Mutating an antibody Fv against a polyketide cyclase

The target is a polyketide cyclase from Actinomycetota: MARYTATIRTPWSPEKAFSYMSDLRNFEEWDPGVSSSKLVEGDEPGSDAAYDVKVSGTELRYETREFDPPRRTVVEARTALLRSYDIIEVTAAPGGTEVLYDATLELNGPLRIADPILGLFFKRIGDKAAGGMQNILEGERIE

The starting Fv, with heavy (HC) and light (LC) chains each numbered sequentially: VH: QVQLVQSGAEVKKPGASVKVSCKAFGYTFTNVIYHWVRQAPGQGLEWVGWIIPNSGATNYAQKFQGRVTMTRDTSISTAYMELSRLRSDDTAVYYCARSFEGPPEAFIWGQGTMVTVSS VL: DIQMTQSPSSVSASVGDRVTIACRASESIFNMLNWYQQRPGKAPQLLIYAADDLQSGVPSRFSGSGSGTDFTLTINSLQPEDFATYYCQQLFGTDHTFGGGTKLEIK

Predicted starting complex, target first:
């Protein structure tokens, strides 16, 4: 299992930050590893929304597990070989908002032996995503 | 600067074992991984396996299962690879390399150890 | 087991040329691919980490691209010191297999 966390401080309101980040159609705008993200279930972001996301050349279906605006959303993708579990959490702060990105990736089945190596590459993917969040949210990473 | 220094060349007969050492100097990062890679004369690179020194966890290429053992001694920053039941097609340069959870610039290779297996 | 197909096996080019080397994985490896340079008689050296991250100290004429199954190493404005063999390696599967190598010769 590999886990990546980043917290970005933004001047945006909690509502604006959550609305933007919880809409995974925006995923390709800020995560350079995402080449395509399309809403395929539901009409808008929400507890019944699902997205087909092409990340690092692989297509994954992310399903919403939690949707608690303007504070928190959780999305998950599962295949026979991997589980991706991402948390976006938004907290009001003086002069703006703190946005937590908390991503977990697990390899399953025959790929579990590669799991200790996964952390080396997941940090690079995470750092690039956090950089994109800084840019798009007009913010600074604080954690 | 970080260096990986490997033990000297070895000449072995078929059926014997060889143990190659890889000592790290000038560098102490946490969560490192030692890889072992070999190269037969005139051939490409072949991955043998890795060891995580902190836990002692290992992963060996399927081709070497049952013949390779990777160990370490963290008190002297040294990784080891032992290959048993040597065959003539095990003749190669054996490299150690070290990677870690951190800046990629610390992905460092040893100088290589020639192992010759001949009767 | 993930097979890495590297092409071409050799290439001859002139100083100043742009050279492209390809690596294809038999199944998706995400971005878990490294590129190495090996000069004759020397140990390999990491050029590119995680498909497109340039190793510190490597000249900017080197670049990597791709994800999933198709990856490319590009050398812009080839220099005499770039004479070497280049290898890709995937680190996603249970075995961390290398491509067969591409020997680059300078005309």
């Amino acid at each position: 299992m590999a886990r990546y966390t980043a917290t970005i401080r933004t001047p945006w309101s909690p509502e604006k930050a959550f609305s933007y980040m919880s809409d995974l159609r925006n995923f390709e705008e800020w995560d350079p590893g995402v080449s395509s993200s399309k809403l395929v279930e539901g009409d808008e972001p929400g507890s019944d929304a699902a997205y087909d996301v092409k990340v690092s050349g692989t297509e994954l279906r992310y399903e919403t597990r939690e949707f608690d605006p303007p504070r928190r959303t959780v999305v998950e993708a599962r295949t026979a070989l991997l589980r991706s579990y991402d948390i976006i959490e938004v907290t009001a702060a003086p002069g703006g908002t703190e946005v937590l990105y908390d991503a977990t990736l697990e390899l399953n089945g025959p790929l579990r032996i590669a799991d200790p190596i996964l952390g080396l590459f997941f940090k690079r993917i995470g750092d690039k995503a956090a950089g994109g969040m800084q840019n798009i949210l007009e913010g600074e990473r604080i954690e | 600067q970080v260096q990986l220094v490997q033990s000297g060349a070895e000449v072995k007969k078929p059926g014997a074992s060889v143990k190659v050492s890889c000592k790290a100097f000038g560098y102490t990062f946490t969560n490192v991984i030692y890889h072992w890679v070999r190269q037969a004369p005139g051939q490409g690179l072949e991955w043998v396996g890795w060891i995580i020194p902190n836990s002692g966890a290992t992963n060996y290429a399927q081709k070497f299962q049952g013949r390779v053992t990777m160990t370490r001694d963290t008190s002297i920053s040294t990784a080891y690879m032992e290959l048993s039941r040597l065959r003539s097609d095990d003749t190669a340069v054996y490299y150690c390399a070290r990677s870690f959870e951190g800046p990629p610039e610390a992905f460092i290779w040893g100088q290589g150890t020639m192992v010759t297996v001949s009767s | 087991d993930i097979q890495m197909t590297q092409s071409p096996s050799s290439v001859s080019a002139s100083v100043g040329d742009r050279v492209t080397i390809a690596c294809r994985a038999s199944e998706s490896i995400f971005n878990m691919l490294n590129w190495y340079q090996q000069r004759p008689g020397k140990a390999p050296q990491l050029l590119i980490y995680a498909a497109d991250d340039l190793q510190s100290g490597v000249p900017s004429r080197f670049s990597g691209s791709g994800s999933g199954t198709d990856f490319t190493l590009t050398i812009n404005s080839l220099q005499p010191e770039d004479f070497a063999t280049y290898y890709c390696q995937q680190l996603f599967g249970t075995d961390h297999t290398f491509g067969g190598g591409t020997k680059l010769e300078i005309k």

All structures and outcomes here are computed predictions, plausible but untested by experiment.

Q: What happens when LC L91F, F92T and H96R are combined?

A: The modelled interaction gets much weaker. In the starting design, these CDR-L3 residues cover a hydrophobic patch: LC L91 meets target I117 and F121, LC F92 meets target L107 and L111, and LC H96 meets target I117. Added bulk, polarity and charge may suit that patch poorly, but the mutant cannot be placed reliably. The starting design remains the incumbent.

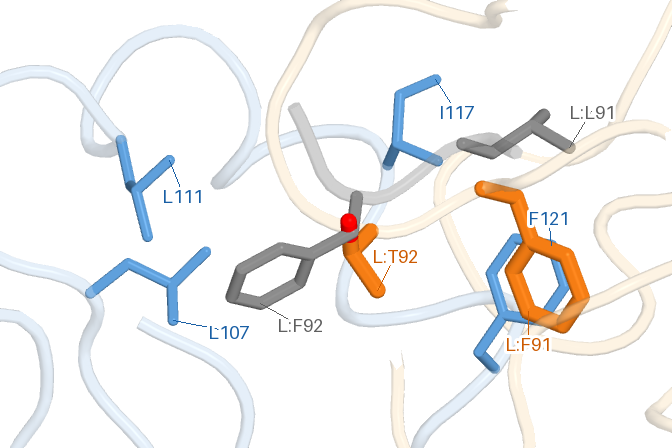
LC F92T and L91F overlaid on the earlier pose, with old side chains gray, new ones orange, and target L107, L111, I117 and F121 blue. Only one of the repeated predictions is pictured each time, with dashes for its possible hydrogen bonds; a bond that most other predictions lack is treated as absent in the text.

Q: How do HC I33L and F100E fare with LC L91I?

A: They are predicted to diminish binding sharply. In the incumbent, HC I33 rests against target I117, HC F100 grazes target L120, and LC L91 contacts target I117 and F121. The mutant has no dependable binding geometry. Altered branching could spoil the fit, as could a carboxylate beside a leucine.

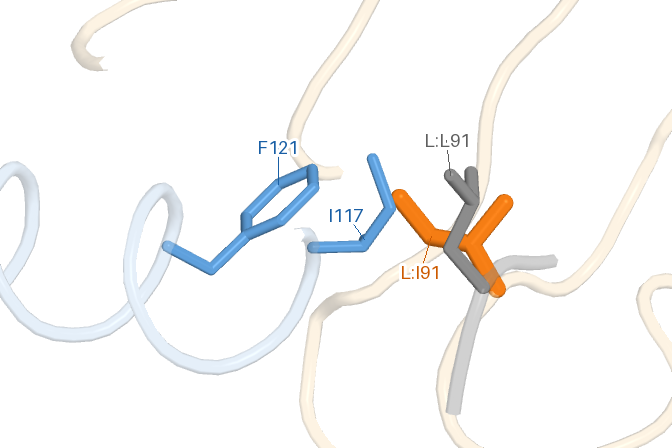
LC L91I with target I117 and F121.

Q: What about HC P103E with LC F92L?

A: The modelled interface improves, and this mutant becomes the incumbent. HC E103 brushes target L120, whereas the proline had no lasting contact. LC L92 keeps target L107 but gives up L111, and LC Y49 loses its contact with target F121 and its hydrogen bond to the target L120 backbone. These changes, mostly losses, do not explain the gain.

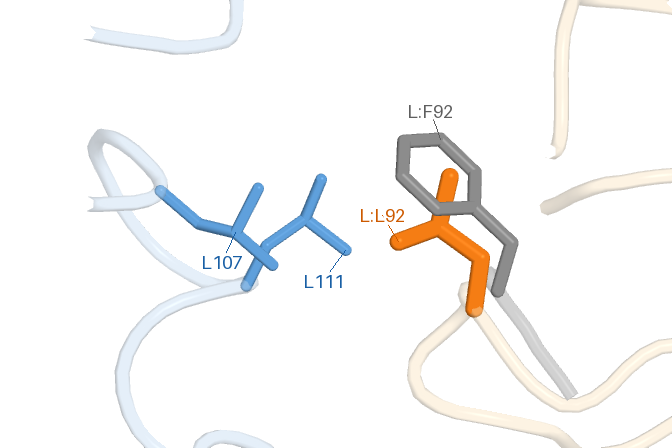
LC F92L with target L107 and L111.

Q: What comes of HC I52S plus LC N31S and G93S?

A: Predicted binding is about the same, so the incumbent stays. HC S52 loses the isoleucine's contact with target P116. LC residue 31 trades target I125 for a faint touch on S56, and LC residue 93 shifts its marginal contact from target L111 to L107. Salt bridges from LC D52 and D53 to target K128 disappear, perhaps offset by HC W50 reaching target D115 and LC F30 reaching target V55.

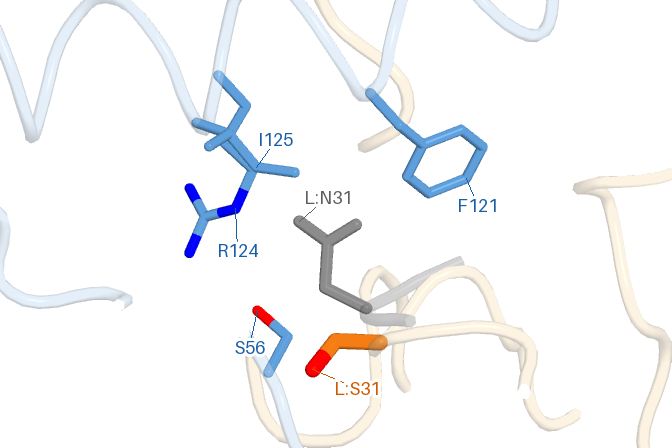
LC N31S with target S56, F121, R124 and I125.

Q: And if LC N31S is paired with HC I33V?

A: Expected affinity holds level, and neither mutation is kept. The shorter HC V33 contacts target P116 instead of I117, while LC S31 leaves target I125 and skims S56 and F121. LC F30 gains contacts with target V55 and F121 and a backbone hydrogen bond to T58. These may balance the loss of the target K128 salt bridges and of LC A50's contact with target F121.

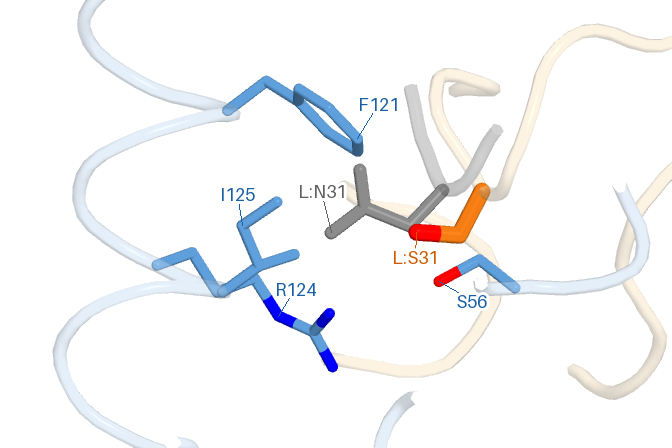
LC N31S beside target S56, F121, R124 and I125.

Q: How does HC I33V do alongside HC P53H?

A: The modelled interface deteriorates. HC V33 loses target I117, as does LC H96, and LC D53 no longer pairs with target K128. HC residue 53 makes no stable target contact before or after. Since the valine is tolerated in the previous mutant, replacing the rigid proline may be what unsettles the site, though it is not tested alone.

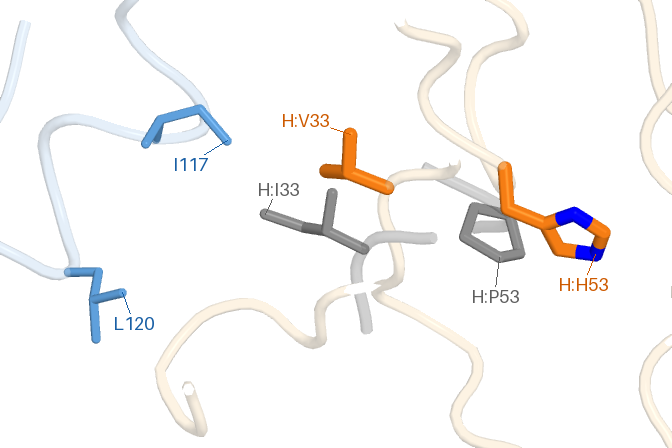
HC I33V and P53H with target I117 and L120.

Q: What follows from HC S99N and E101D with LC S28D?

A: This mutant is far less likely to bind, by the model. The incumbent's HC E101 lies against target L120, which HC S99 just reaches, and LC S28 hydrogen-bonds to target T58. The shorter HC D101 might fall short, and LC D28 lacks serine's hydroxyl donor, but without a trustworthy mutant structure these are guesses.

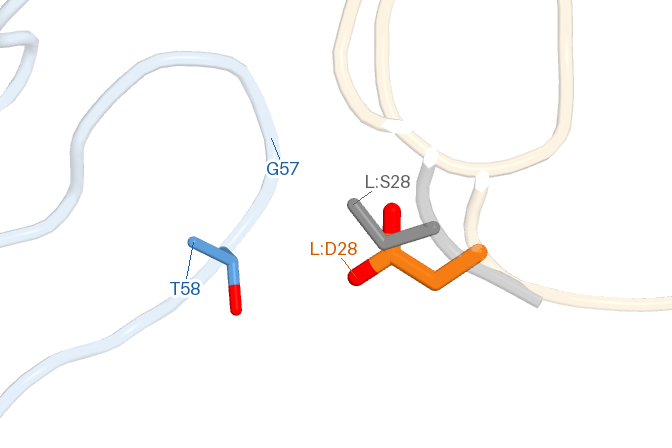
LC S28D with target G57 and T58.

Q: What do HC A57L and LC N31S do together?

A: They leave the modelled interaction essentially unchanged and are set aside. HC L57 grazes target A114, where alanine had no regular partner, and LC S31 again exchanges target I125 for light touches on S56 and F121. HC I33 loses target I117 and LC D52 its salt bridge to target K128, at no evident net cost.

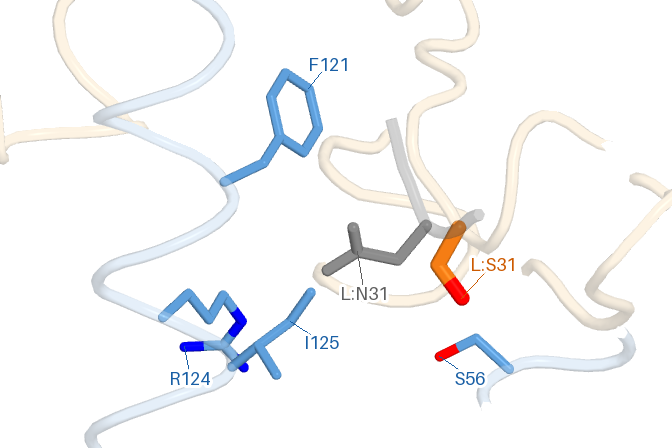
LC N31S among target S56, F121, R124 and I125.

Q: What if LC N31S accompanies the reversion LC L92F?

A: Predicted affinity hardly moves, and the incumbent stands. LC residue 92 contacts target L107 as either leucine or phenylalanine, suggesting that both hydrophobic side chains serve. LC S31 gives up target I125 for a slight contact with S56, while HC I33 picks up target L120.

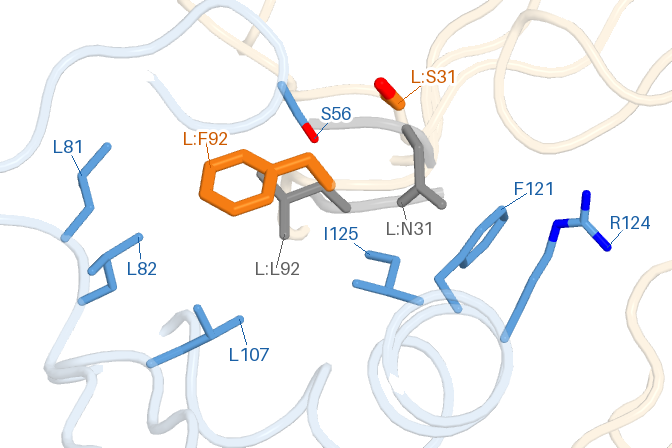
LC L92F and N31S with target S56, L81, L82, L107, F121, R124 and I125.

Q: How does HC F100L fare with LC T94S and H96R?

A: The combination is expected to reduce affinity. LC R96 forms a salt bridge with target D115 in place of the histidine's contact with target I117. LC S94, lacking threonine's methyl group, loses target L111, and HC L100 loses a faint contact with target L120. The new charge pair apparently cannot repay the lost nonpolar packing.

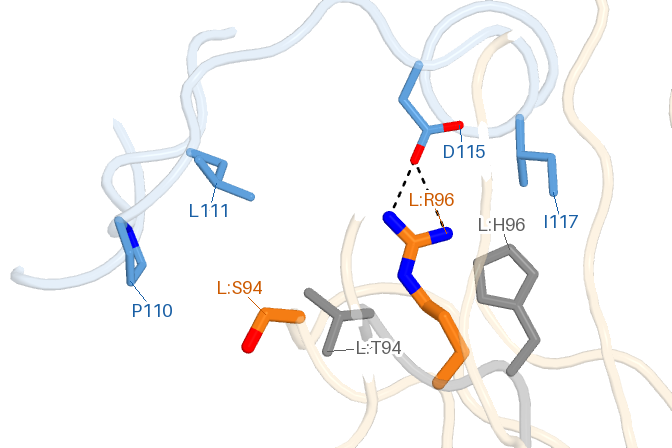
LC H96R and T94S with target P110, L111, D115 and I117.

Q: What is the effect of HC I52R with LC N34S?

A: The modelled interaction becomes far weaker, with no reliable placement on the target. Beforehand, HC I52 sits against target P116 and LC N34 lightly touches target F121. An earlier mutant tolerates serine at HC 52, so simply losing isoleucine seems an insufficient cause. Arginine's bulk and charge, or the LC mutation, may be responsible.

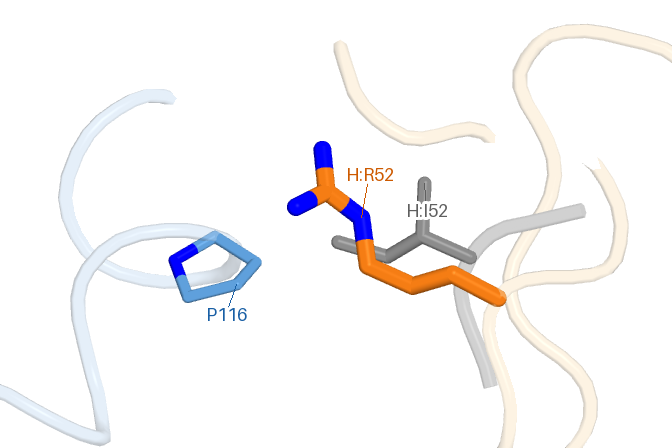
HC I52R with target P116.

Q: What happens when HC F107A joins LC N31S and L92F?

A: The modelled interaction gets stronger, and all three mutations enter the incumbent. The LC pair alone was neutral, which points to HC F107A in this setting, although residue 107 has no persistent target contact in either form. Removing its ring may let CDR-H3 settle differently: HC P104 now meets target I117, and HC E105 forms a salt bridge with target R124.

LC F92 covers target L111 as well as L107, HC I33 gains target L120, and LC S31 moves from target I125 to the edges of S56 and F121. Meanwhile LC M32 loses target L118, and the salt bridges from LC D52 to target K128 and LC D53 to target R124 break.

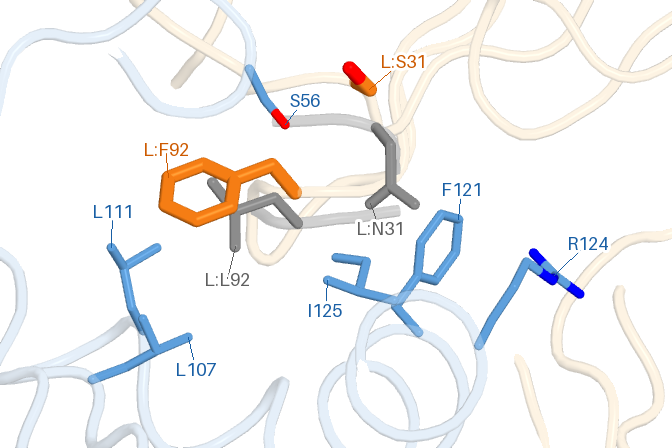
LC L92F and N31S with target S56, L107, L111, F121, R124 and I125.

Q: What about HC I33V with HC E105D?

A: The pair is predicted to boost binding and is carried forward. Each side chain is a carbon smaller. HC V33 keeps target I117 but releases L120, and HC D105 preserves the salt bridge to target R124. HC I52 gains target I117, HC A57 gains target P116 and HC P104 gains target R124, although LC H96 loses target I117. The HC loops may sit closer, but neither mutation can be credited alone.

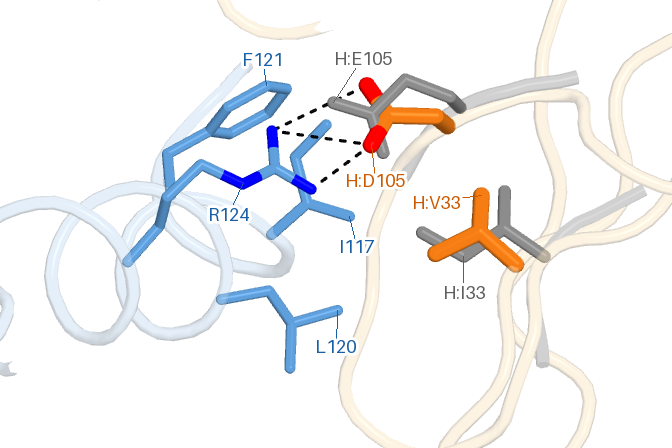
HC I33V and E105D with target I117, L120, F121 and R124.

Q: What results from HC P104H with LC F30H and T94S?

A: The modelled interface deteriorates severely. In the incumbent, HC P104 nestles against target L120, F121 and R124, LC F30 against target S56, T58 and L82, and LC T94 against target P110, L111 and I113. Making all three more polar plausibly weakens packing across the site, though the mutant's own contacts are too uncertain to read.

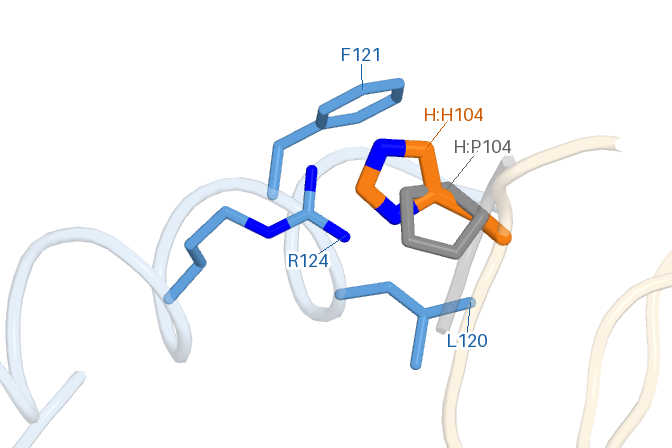
HC P104H overlaid on the earlier pose, with target L120, F121 and R124.

Q: How does HC E103I do with LC F30Y and T94W?

A: This mutant is expected to reduce affinity greatly, and no credible complex emerges. In the incumbent, HC E103 has a salt bridge to target R124, which isoleucine cannot make. LC Y30 adds a hydroxyl to the ring near target L82, and LC W94 may be too large for threonine's place beside target P110, L111 and I113. Any of these could contribute.

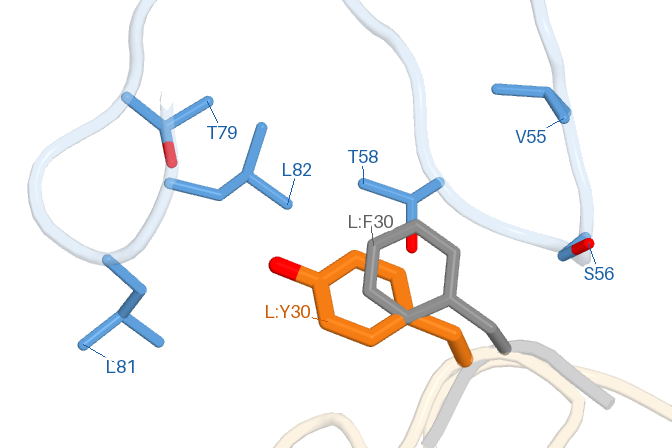
LC F30Y with target V55, S56, T58, T79, L81 and L82.

Q: Which design is best overall?

A: The incumbent carrying HC I33V, P103E, E105D and F107A with LC N31S, in which LC 92 has returned to phenylalanine. By the model, it is much more likely to bind than the starting design.

Its sequence: VH: QVQLVQSGAEVKKPGASVKVSCKAFGYTFTNVVYHWVRQAPGQGLEWVGWIIPNSGATNYAQKFQGRVTMTRDTSISTAYMELSRLRSDDTAVYYCARSFEGEPDAAIWGQGTMVTVSS VL: DIQMTQSPSSVSASVGDRVTIACRASESIFSMLNWYQQRPGKAPQLLIYAADDLQSGVPSRFSGSGSGTDFTLTINSLQPEDFATYYCQQLFGTDHTFGGGTKLEIK

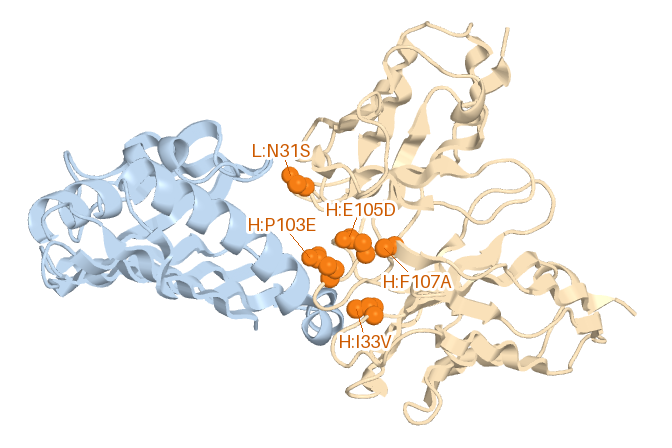
The whole final complex, with the target pale blue, the binder pale orange and side chains that differ from the start as orange spheres.

Q: What does this target want from a binder?

A: The predictions favor nonpolar cover for the helical stretch from target P110 to F121. HC V33, W50, I52 and A57 surround target P116 and I117, while HC P104, LC M32 and LC L91 meet target F121. LC 92 accepts phenylalanine or leucine, and the compact LC T94 fits beside target P110, L111 and I113.

They also favor acidic partners for the basic residues nearby: HC E103 and D105 for target R124, and LC D53 for target K128. A small residue at HC 107 appears to help indirectly. Around target S56 to T58, LC F30 supplies an aromatic ring, and the small LC S28, S31, S67 and G68 supply hydrogen bonds, the glycine through its backbone.

Mutants that replace LC L91, F30 or T94, disturb HC P53, F100 or P104, or put arginine at HC 52 or LC 96 all have weaker predicted binding. Each carries several mutations, so these are changes to be wary of, with individual blame unresolved.